The target is an ABM domain-containing protein: MTTNQNTNQNTDGAGSDEPVALYGFLTPKDGHREQLRELLASLVEPSRSHRGSLVYRLQEQEDGRFFLYELWASRAELALHHGTAVLKDVLARLPEHLAGAPEAYEGRLVGE

The starting binder is a nanobody, numbered sequentially along its chain: QVQLQESGGGLVQPGSSLRLSCAASGFKFDFYTMHWVRQAPGKGPEWVSSINAKGRTTNYATSVKGRFSISRDNPSKTLYLQMNSLRPEDSAVYYCAAQFPFVPGYDEDLFAYRGQGTQVTVSS

Computed backbone of the complex, before any changes:
């Protein structure tokens, strides 16, 4: 169940047909860089294969953080992705490997 | 073990104020976006408000904007909802929920943890 009053002021919420971009950084806890890499990497193929996935890029940064960029065909497709068992399992395990809360941001495409 | 324990509900008259608390334990509270959700008898859940992990960004349902204020205290692992100018339609069980990291929107199916709730009843 999704509402239009959450953090995204630029979209109509569920049922929108506008693409939605997500991006952010994940900082590994000391000694957990490889474990975090493996856990995040396990999301790449399932996410790229999911209906509505347009871009799914995981990058390891020079400073040791991981950058994740996702582009989804619509908020509805994104919500279905977030409801999958694979994603829920990985997301529940992430905090164990992180130095702090992820930096996460949402954007809207401009100028296709 | 993960726990989210709400308190502060009660029976009040219209126009009154209440402050709800949600005490968290057993998980890294300051890594999660926190939400308040309410459910009236015979209705589905209704999202009320959210606050990001650092406490910097807050959001409100239009039905409560200007009347309710969400806050958190990460050292004490406590989430709050200040409810002012209460109306009969605010009557519900209010519960707190923790949203998976790296999920920017609200989706009840994606809550990692949720509490049992506290009853708020507004009647004249």
């Amino acid at each position: 169940m999704t509402t239009n009053q959450n953090t995204n002021q630029n979209t109509d919420g569920a049922g929108s047909d506008e693409p939605v971009a997500l991006y952010g950084f994940l900082t590994p806890k000391d000694g957990h860089r490889e474990q975090l890499r493996e856990l995040l990497a396990s999301l790449v193929e399932p996410s790229r294969s999911h209906r509505g996935s347009l871009v799914y890029r995981l990058q390891e940064q020079e400073d040791g953080r991981f950058f994740l960029y996702e582009l989804w065909a619509s908020r509805a497709e994104l919500a279905l992705h977030h409801g999958t068992a694979v994603l829920k399992d990985v997301l529940a395990r992430l905090p164990e490997h992180l130095a702090g809360a992820p930096e996460a941001y949402e954007g809207r495409l401009v100028g296709e | 073990q993960v726990q989210l324990q709400e308190s502060g509900g009660g029976l009040v008259q219209p126009g009154s104020s209440l402050r709800l608390s949600c005490a968290a334990s057993g998980f890294k509270f300051d890594f999660y976006t926190m939400h308040w959700v309410r459910q009236a008898p015979g209705k589905g859940p209704e999202w009320v408000s959210s606050i990001n992990a650092k406490g910097r960004t807050t959001n409100y349902a239009t039905s409560v904007k200007g009347r309710f204020s969400i806050s958190r205290d990460n050292p004490s692992k406590t989430l709050y909802l200040q409810m002012n100018s209460l109306r009969p339609e605010d009557s519900a069980v209010y519960y707190c929920a923790a949203q998976f990291p790296f999920v920017p929107g609200y989706d009840e199916d994606l809550f990692a943890y949720r509490g049992q709730g506290t009853q708020v009843t507004v009647s004249s």

None of these binders has been made or tested, so every structure and binding effect is a prediction.

Problem: What is the expected effect of F102M, in the binder's CDR3, on binding?

Solution: Little change is expected. F102 lies against target G24, L26, P102 and A104, while methionine keeps only L26 and P102. The pose shifts and binder K28 gains contact with target E96, which may offset the loss. The starting design remains the running best.

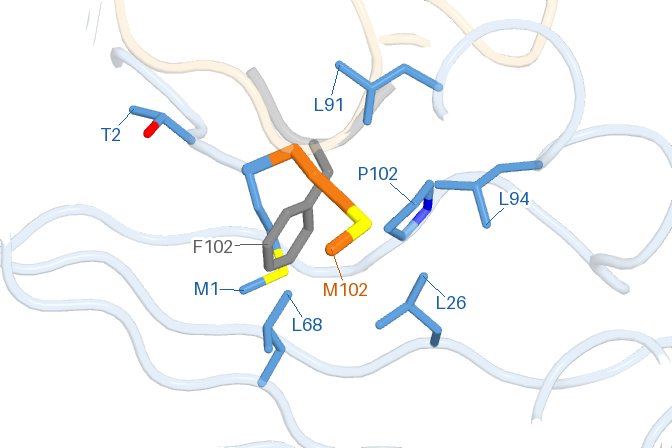
F102M near target L26, L68, L91 and P102, with the old side chain gray, the new one orange and target residues blue. Here and below, any dashes link polar atoms that lie close in one sampled model; the description keeps to bonds found in a majority of the models.

Problem: Do the CDR3 mutations F100V and P104F together raise, lower or preserve binding?

Solution: They are predicted to lower it. Binder F100 touches the target's helical K88, L91 and A92, and binder P104 touches strand residue L22. The mutant cannot be placed reliably, and neither mutation can be blamed alone.

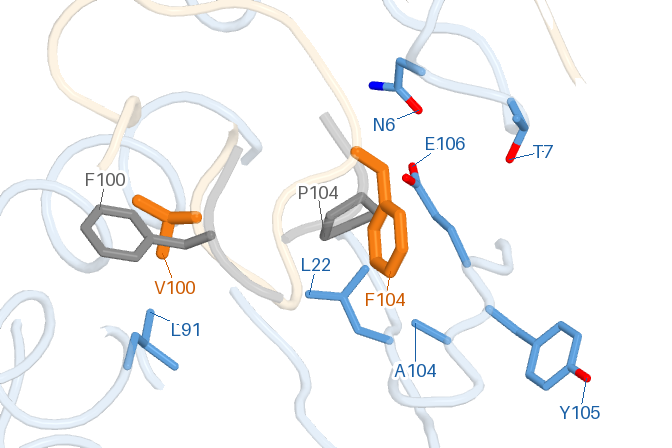
F100V and P104F near target L22, L91, A104 and Y105.

Problem: Could F31S, in CDR1, weaken the interaction?

Solution: Yes, it is predicted to. F31 rests on target P95, L98, G100 and A101. The mutant has no dependable pose, but a small polar serine probably cannot cover this largely nonpolar patch.

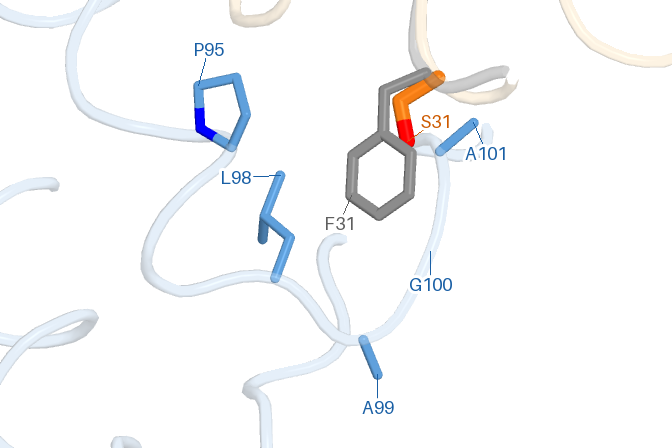
F31S laid onto the earlier pose, beside target P95 and L98 through A101.

Problem: Were the binder to carry F31L, how would it fare against the running best?

Solution: It is expected to fare worse, again with an uncertain pose. Leucine is still hydrophobic, so the target patch around P95 and L98 seems to need the size or flat face of the ring too.

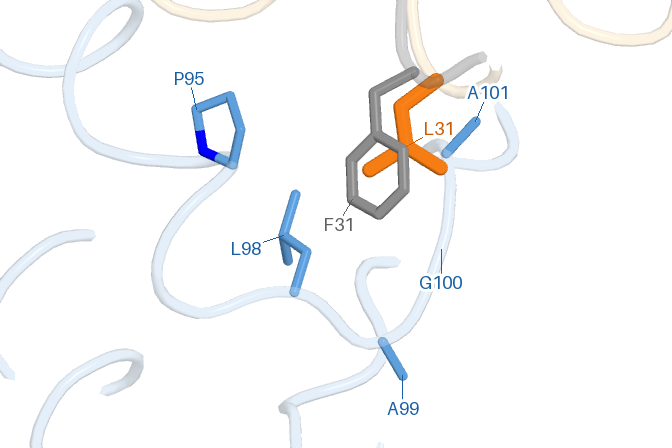
F31L laid onto the earlier pose, beside target P95 and L98 through A101.

Problem: Will the target be bound less tightly after F102W?

Solution: No, the prediction is much tighter binding. Tryptophan keeps phenylalanine's contacts with target G24, L26, P102 and A104 and adds L22, Y23 and L68. It also hydrogen-bonds to target E70 and, through its backbone, to H82. The larger ring system probably fills this site on the strands better, and its NH offers a donor that phenylalanine lacks. This mutant becomes the running best.

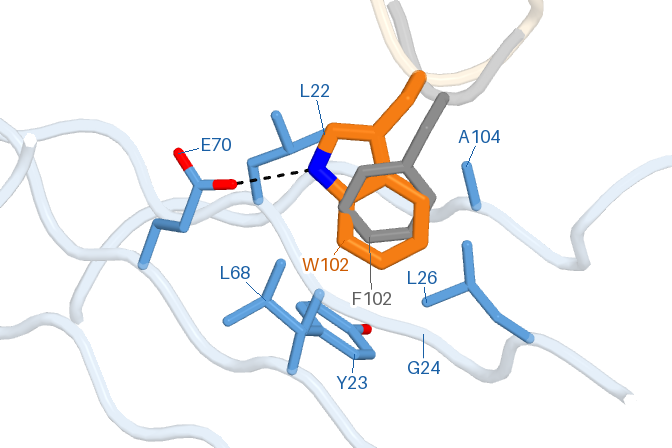
F102W among target L22, Y23, G24, L26, L68, E70 and A104.

Problem: With W102 in place, what effect should F100D have?

Solution: It is expected to diminish binding greatly. F100 now sits against target L91, L94, P95 and P102. Aspartate trades these for a hydrogen bond to target H82, and binder V103 loses H82 as the pose moves. A short, charged side chain appears ill suited to this nonpolar surface.

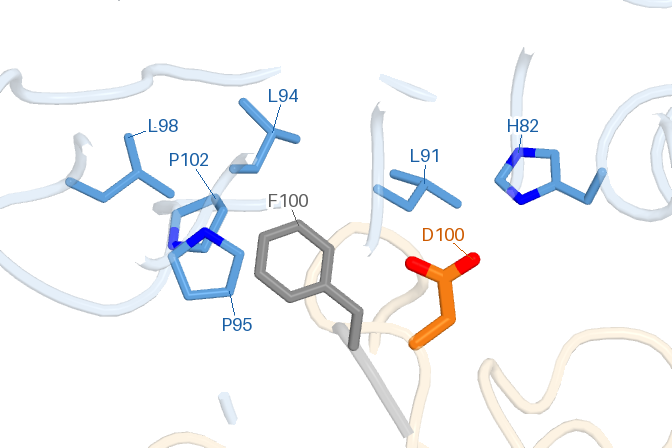
F100D near target H82, L91, L94, P95 and P102.

Problem: Does F31K raise, lower or preserve binding?

Solution: It lowers predicted binding sharply. F31 covers target P95 and L98 through A101, whereas the lysine mutant finds no convincing placement. A flexible, charged chain is presumably another poor substitute for the ring.

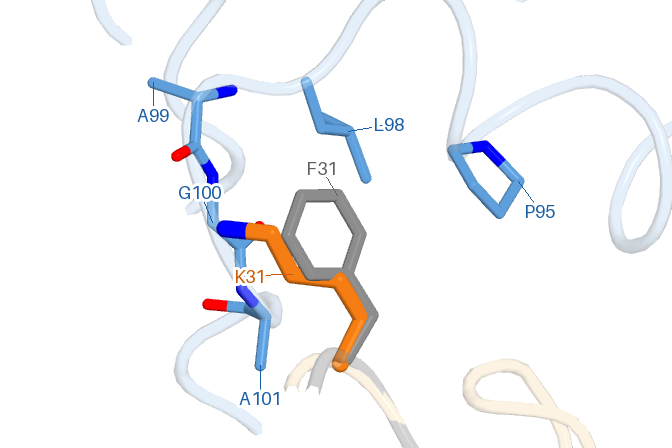
F31K laid onto the earlier pose, beside target P95 and L98 through A101.

Problem: Could F31L combined with W102Y weaken the interaction?

Solution: Yes, a large loss is predicted, with no reliable pose. The mutations disturb both the ring on target P95 and L98 and the tryptophan that spans the strands and bonds to target E70. F31L is already unfavorable alone, so tyrosine's share is unknown.

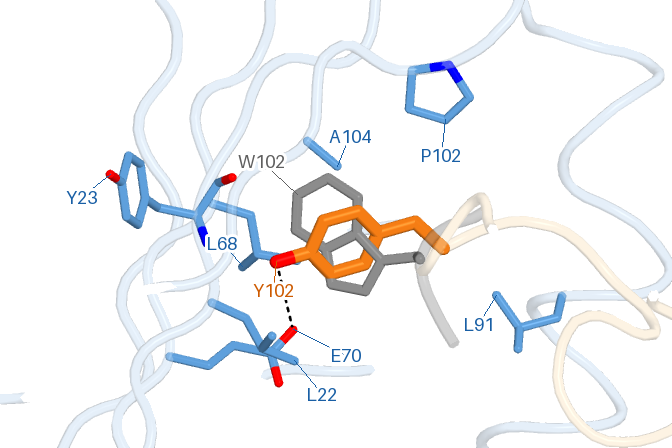
W102Y among target L22, Y23, L68, E70 and A104.

Problem: Were the binder to carry F100Y and L110D, both in CDR3, how would it fare?

Solution: Worse than the running best, by prediction. The ring at 100 moves from target L91, L94, P95 and P102 to K88, L91 and A92. Aspartate only grazes target H82, which L110 lies against. In the shifted pose, binder Y106 gains hydrogen bonds to target R75 and E106, apparently too little compensation. Added polarity at either mutated position could be responsible.

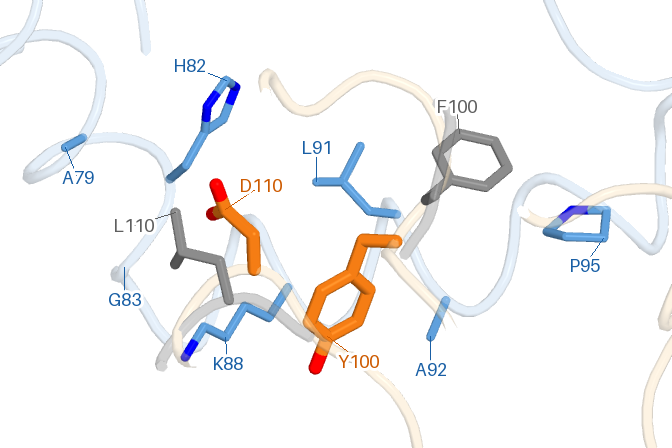
F100Y and L110D near target H82, K88, L91, A92 and P95.

Problem: Will the target be bound less tightly after the CDR3 mutations V103L and Y106P?

Solution: Yes, looser binding is predicted. Leucine keeps valine's contact with target H82 and adds L91, but proline gives up tyrosine's contacts with target Q5 and Q9. The binder shifts, and its W102 loses target L22. Proline's constrained backbone may reshape the loop, though the two effects cannot be separated.

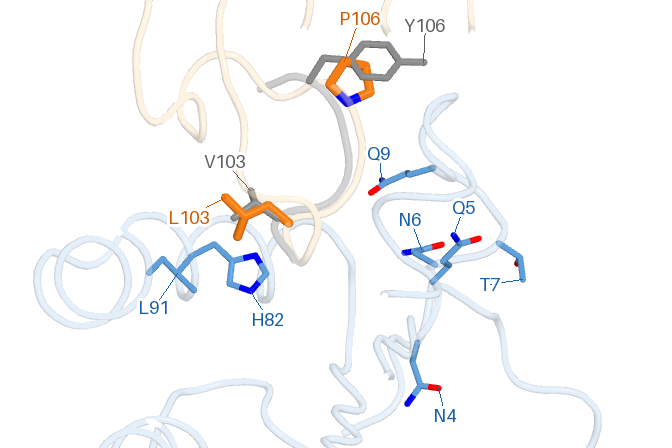
V103L and Y106P near target Q5, Q9, H82 and L91.

Problem: What is the expected effect of Y106N?

Solution: Essentially none is expected, and the running best stays. Tyrosine touches Q5 and Q9 near the target's N-terminus, while asparagine just brushes Q9. Those contacts therefore seem to contribute little.

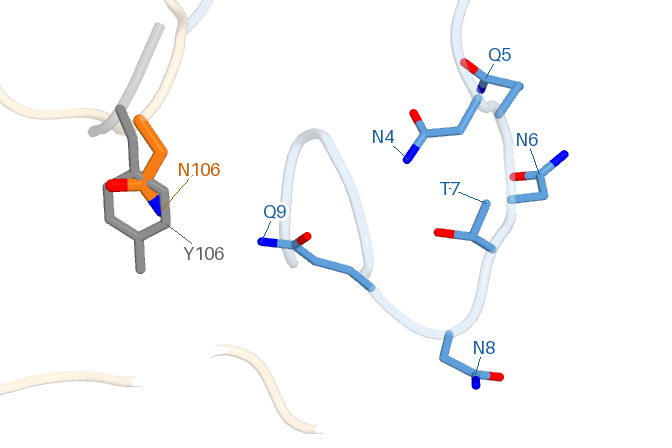
Y106N beside target N4 through Q9.

Problem: Do W102L and Y106L together raise, lower or preserve binding?

Solution: They greatly lower predicted binding. In a different pose, L102 still meets target L22, Y23, G24, L68 and A104, but loses L26, P102 and the hydrogen bonds to E70 and H82. Its backbone bonds to target Y56 instead. Binder residue 106 moves from target Q5 and Q9 to L87. Since that position tolerates asparagine, losing tryptophan is the likelier cause, though this is not isolated.

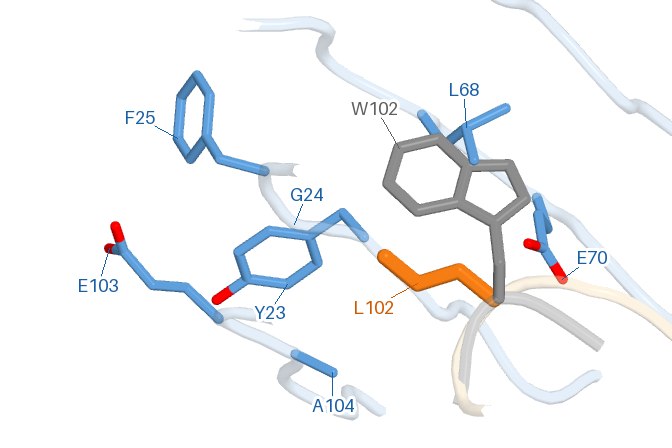
W102L with the old binder laid onto the new pose, near target Y23, G24, L68, E70 and A104.

Problem: Could P104E weaken the interaction?

Solution: Yes, it is expected to. Proline rests against target H82, whereas glutamate ends up near target E106. Repulsion between the two negative charges is a plausible reason.

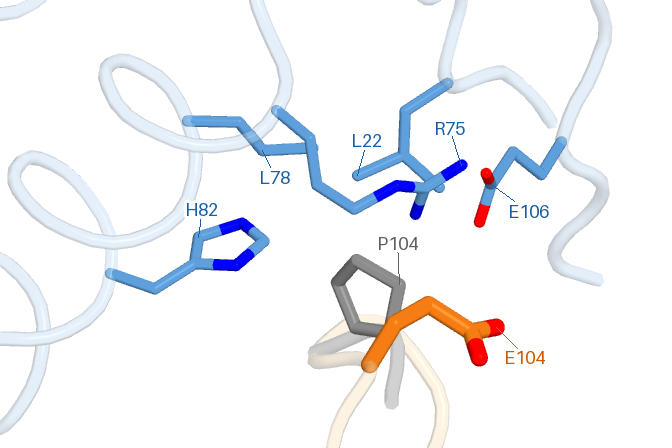
P104E near target L22, R75, H82 and E106.

Problem: Were CDR3 to carry P101Y, how would the binder compare with the running best?

Solution: It is predicted to do worse. Proline sits against target P102, but tyrosine only skims P102 and A104. As the pose shifts, binder W102 loses target L22, Y23 and G24 while gaining L94, and binder D107 hydrogen-bonds to target H82. Proline may matter mainly by holding the neighboring tryptophan in position.

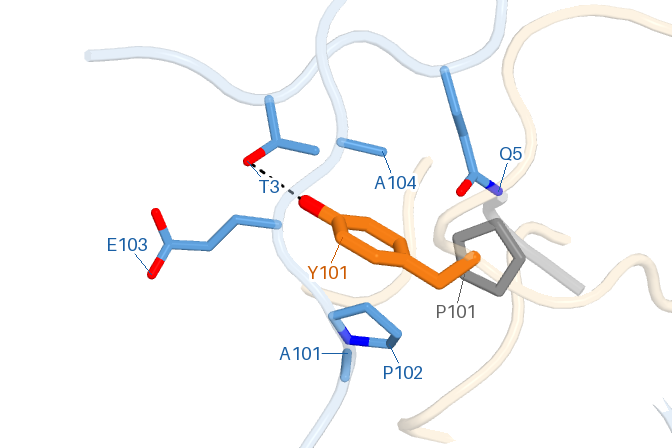
P101Y near target A101, P102, E103 and A104.

Problem: Will the target be bound less tightly after P104F and Y106H?

Solution: No, it is predicted to be bound more tightly. The pose adjusts, and residue 104 leaves target H82 to lay its new ring on L22, A104, Y105 and E106. Histidine loses tyrosine's contacts with target Q5 and Q9 and finds no lasting partner. Broader coverage of the strands plausibly explains the gain, but neither mutation is tried alone, and P104F also appears in the unfavorable pair with F100V, without W102. Both mutations join W102 in the running best.

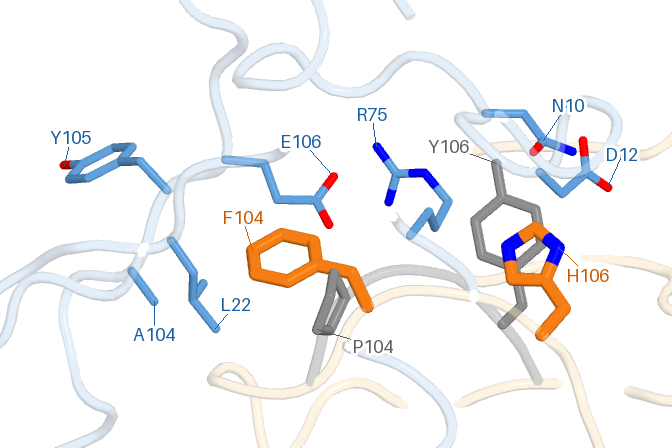
P104F and Y106H near target L22, A104, Y105 and E106.

Problem: What effect should F100D have on this new running best?

Solution: It is again expected to diminish binding greatly. Phenylalanine contacts target L91, L94, P95, L98 and P102, and aspartate retains only L91. The shift gives binder W102 a backbone hydrogen bond to target H82 but costs it L22, while binder K28 and Y32 lose target P95. The ring seems to help seat CDR1 as well as its own loop.

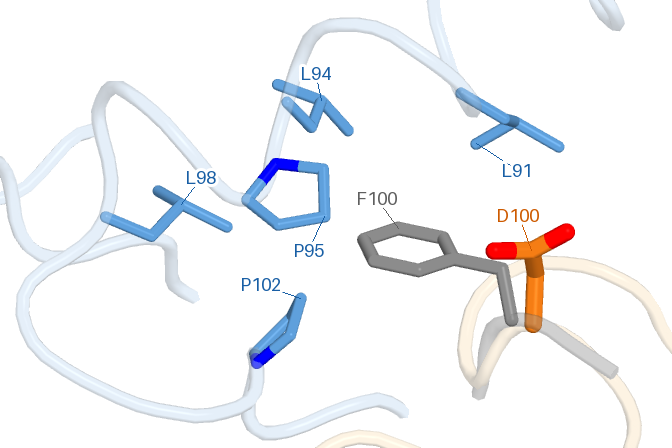
F100D among target L91, L94, P95, L98 and P102.

Problem: Do W102T and D109W, both in CDR3, raise, lower or preserve binding?

Solution: They lower predicted binding by a wide margin. In a shifted pose, threonine scarcely reaches target L22 and A104, giving up tryptophan's broad contact and its bond to E70. W109 only grazes target G83 and K88, without D109's backbone hydrogen bond to K88. The larger loss of contact is at 102, but both mutations may contribute.

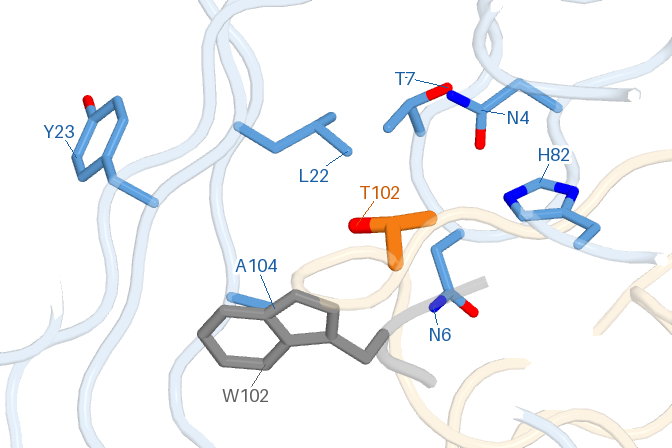
W102T near target L22, Y23, H82 and A104.

The best design overall carries F102W, P104F and Y106H: QVQLQESGGGLVQPGSSLRLSCAASGFKFDFYTMHWVRQAPGKGPEWVSSINAKGRTTNYATSVKGRFSISRDNPSKTLYLQMNSLRPEDSAVYYCAAQFPWVFGHDEDLFAYRGQGTQVTVSS

It is predicted to bind far better than the starting design, with moderate confidence in the modelled interface.

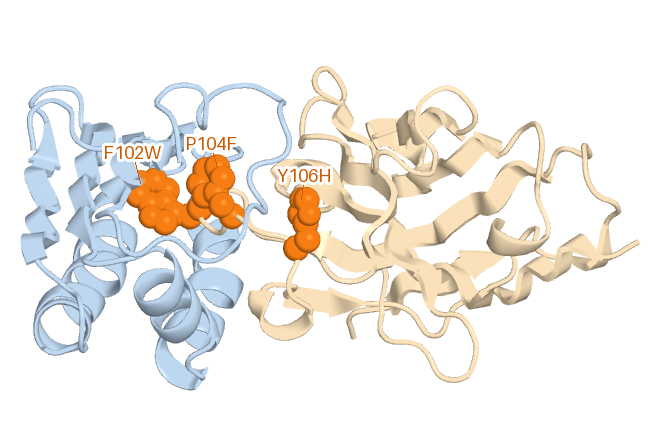
The final complex, with the target pale blue, the binder pale orange and the side chains changed by F102W, P104F and Y106H as orange spheres.

The predictions favor a binder that covers this target's nonpolar surfaces with aromatic side chains. The clearest gain is tryptophan at binder position 102, spanning the strands around target L22, L26 and L68 and hydrogen-bonding to E70. Phenylalanine is favored at binder 100, against the target's helical L91, L94 and P95, and at binder 31, against target P95 and L98. Phenylalanine at binder 104, paired with histidine at 106, extends the coverage of the strands. Proline at binder 101 appears to support this arrangement, while contacts from 106 to the target's N-terminus seem dispensable.

The predictions disfavor lysine, serine or even leucine at binder 31, aspartate at 100, tyrosine at 101 and smaller replacements for W102, as well as a negative charge at 104 beside target E106.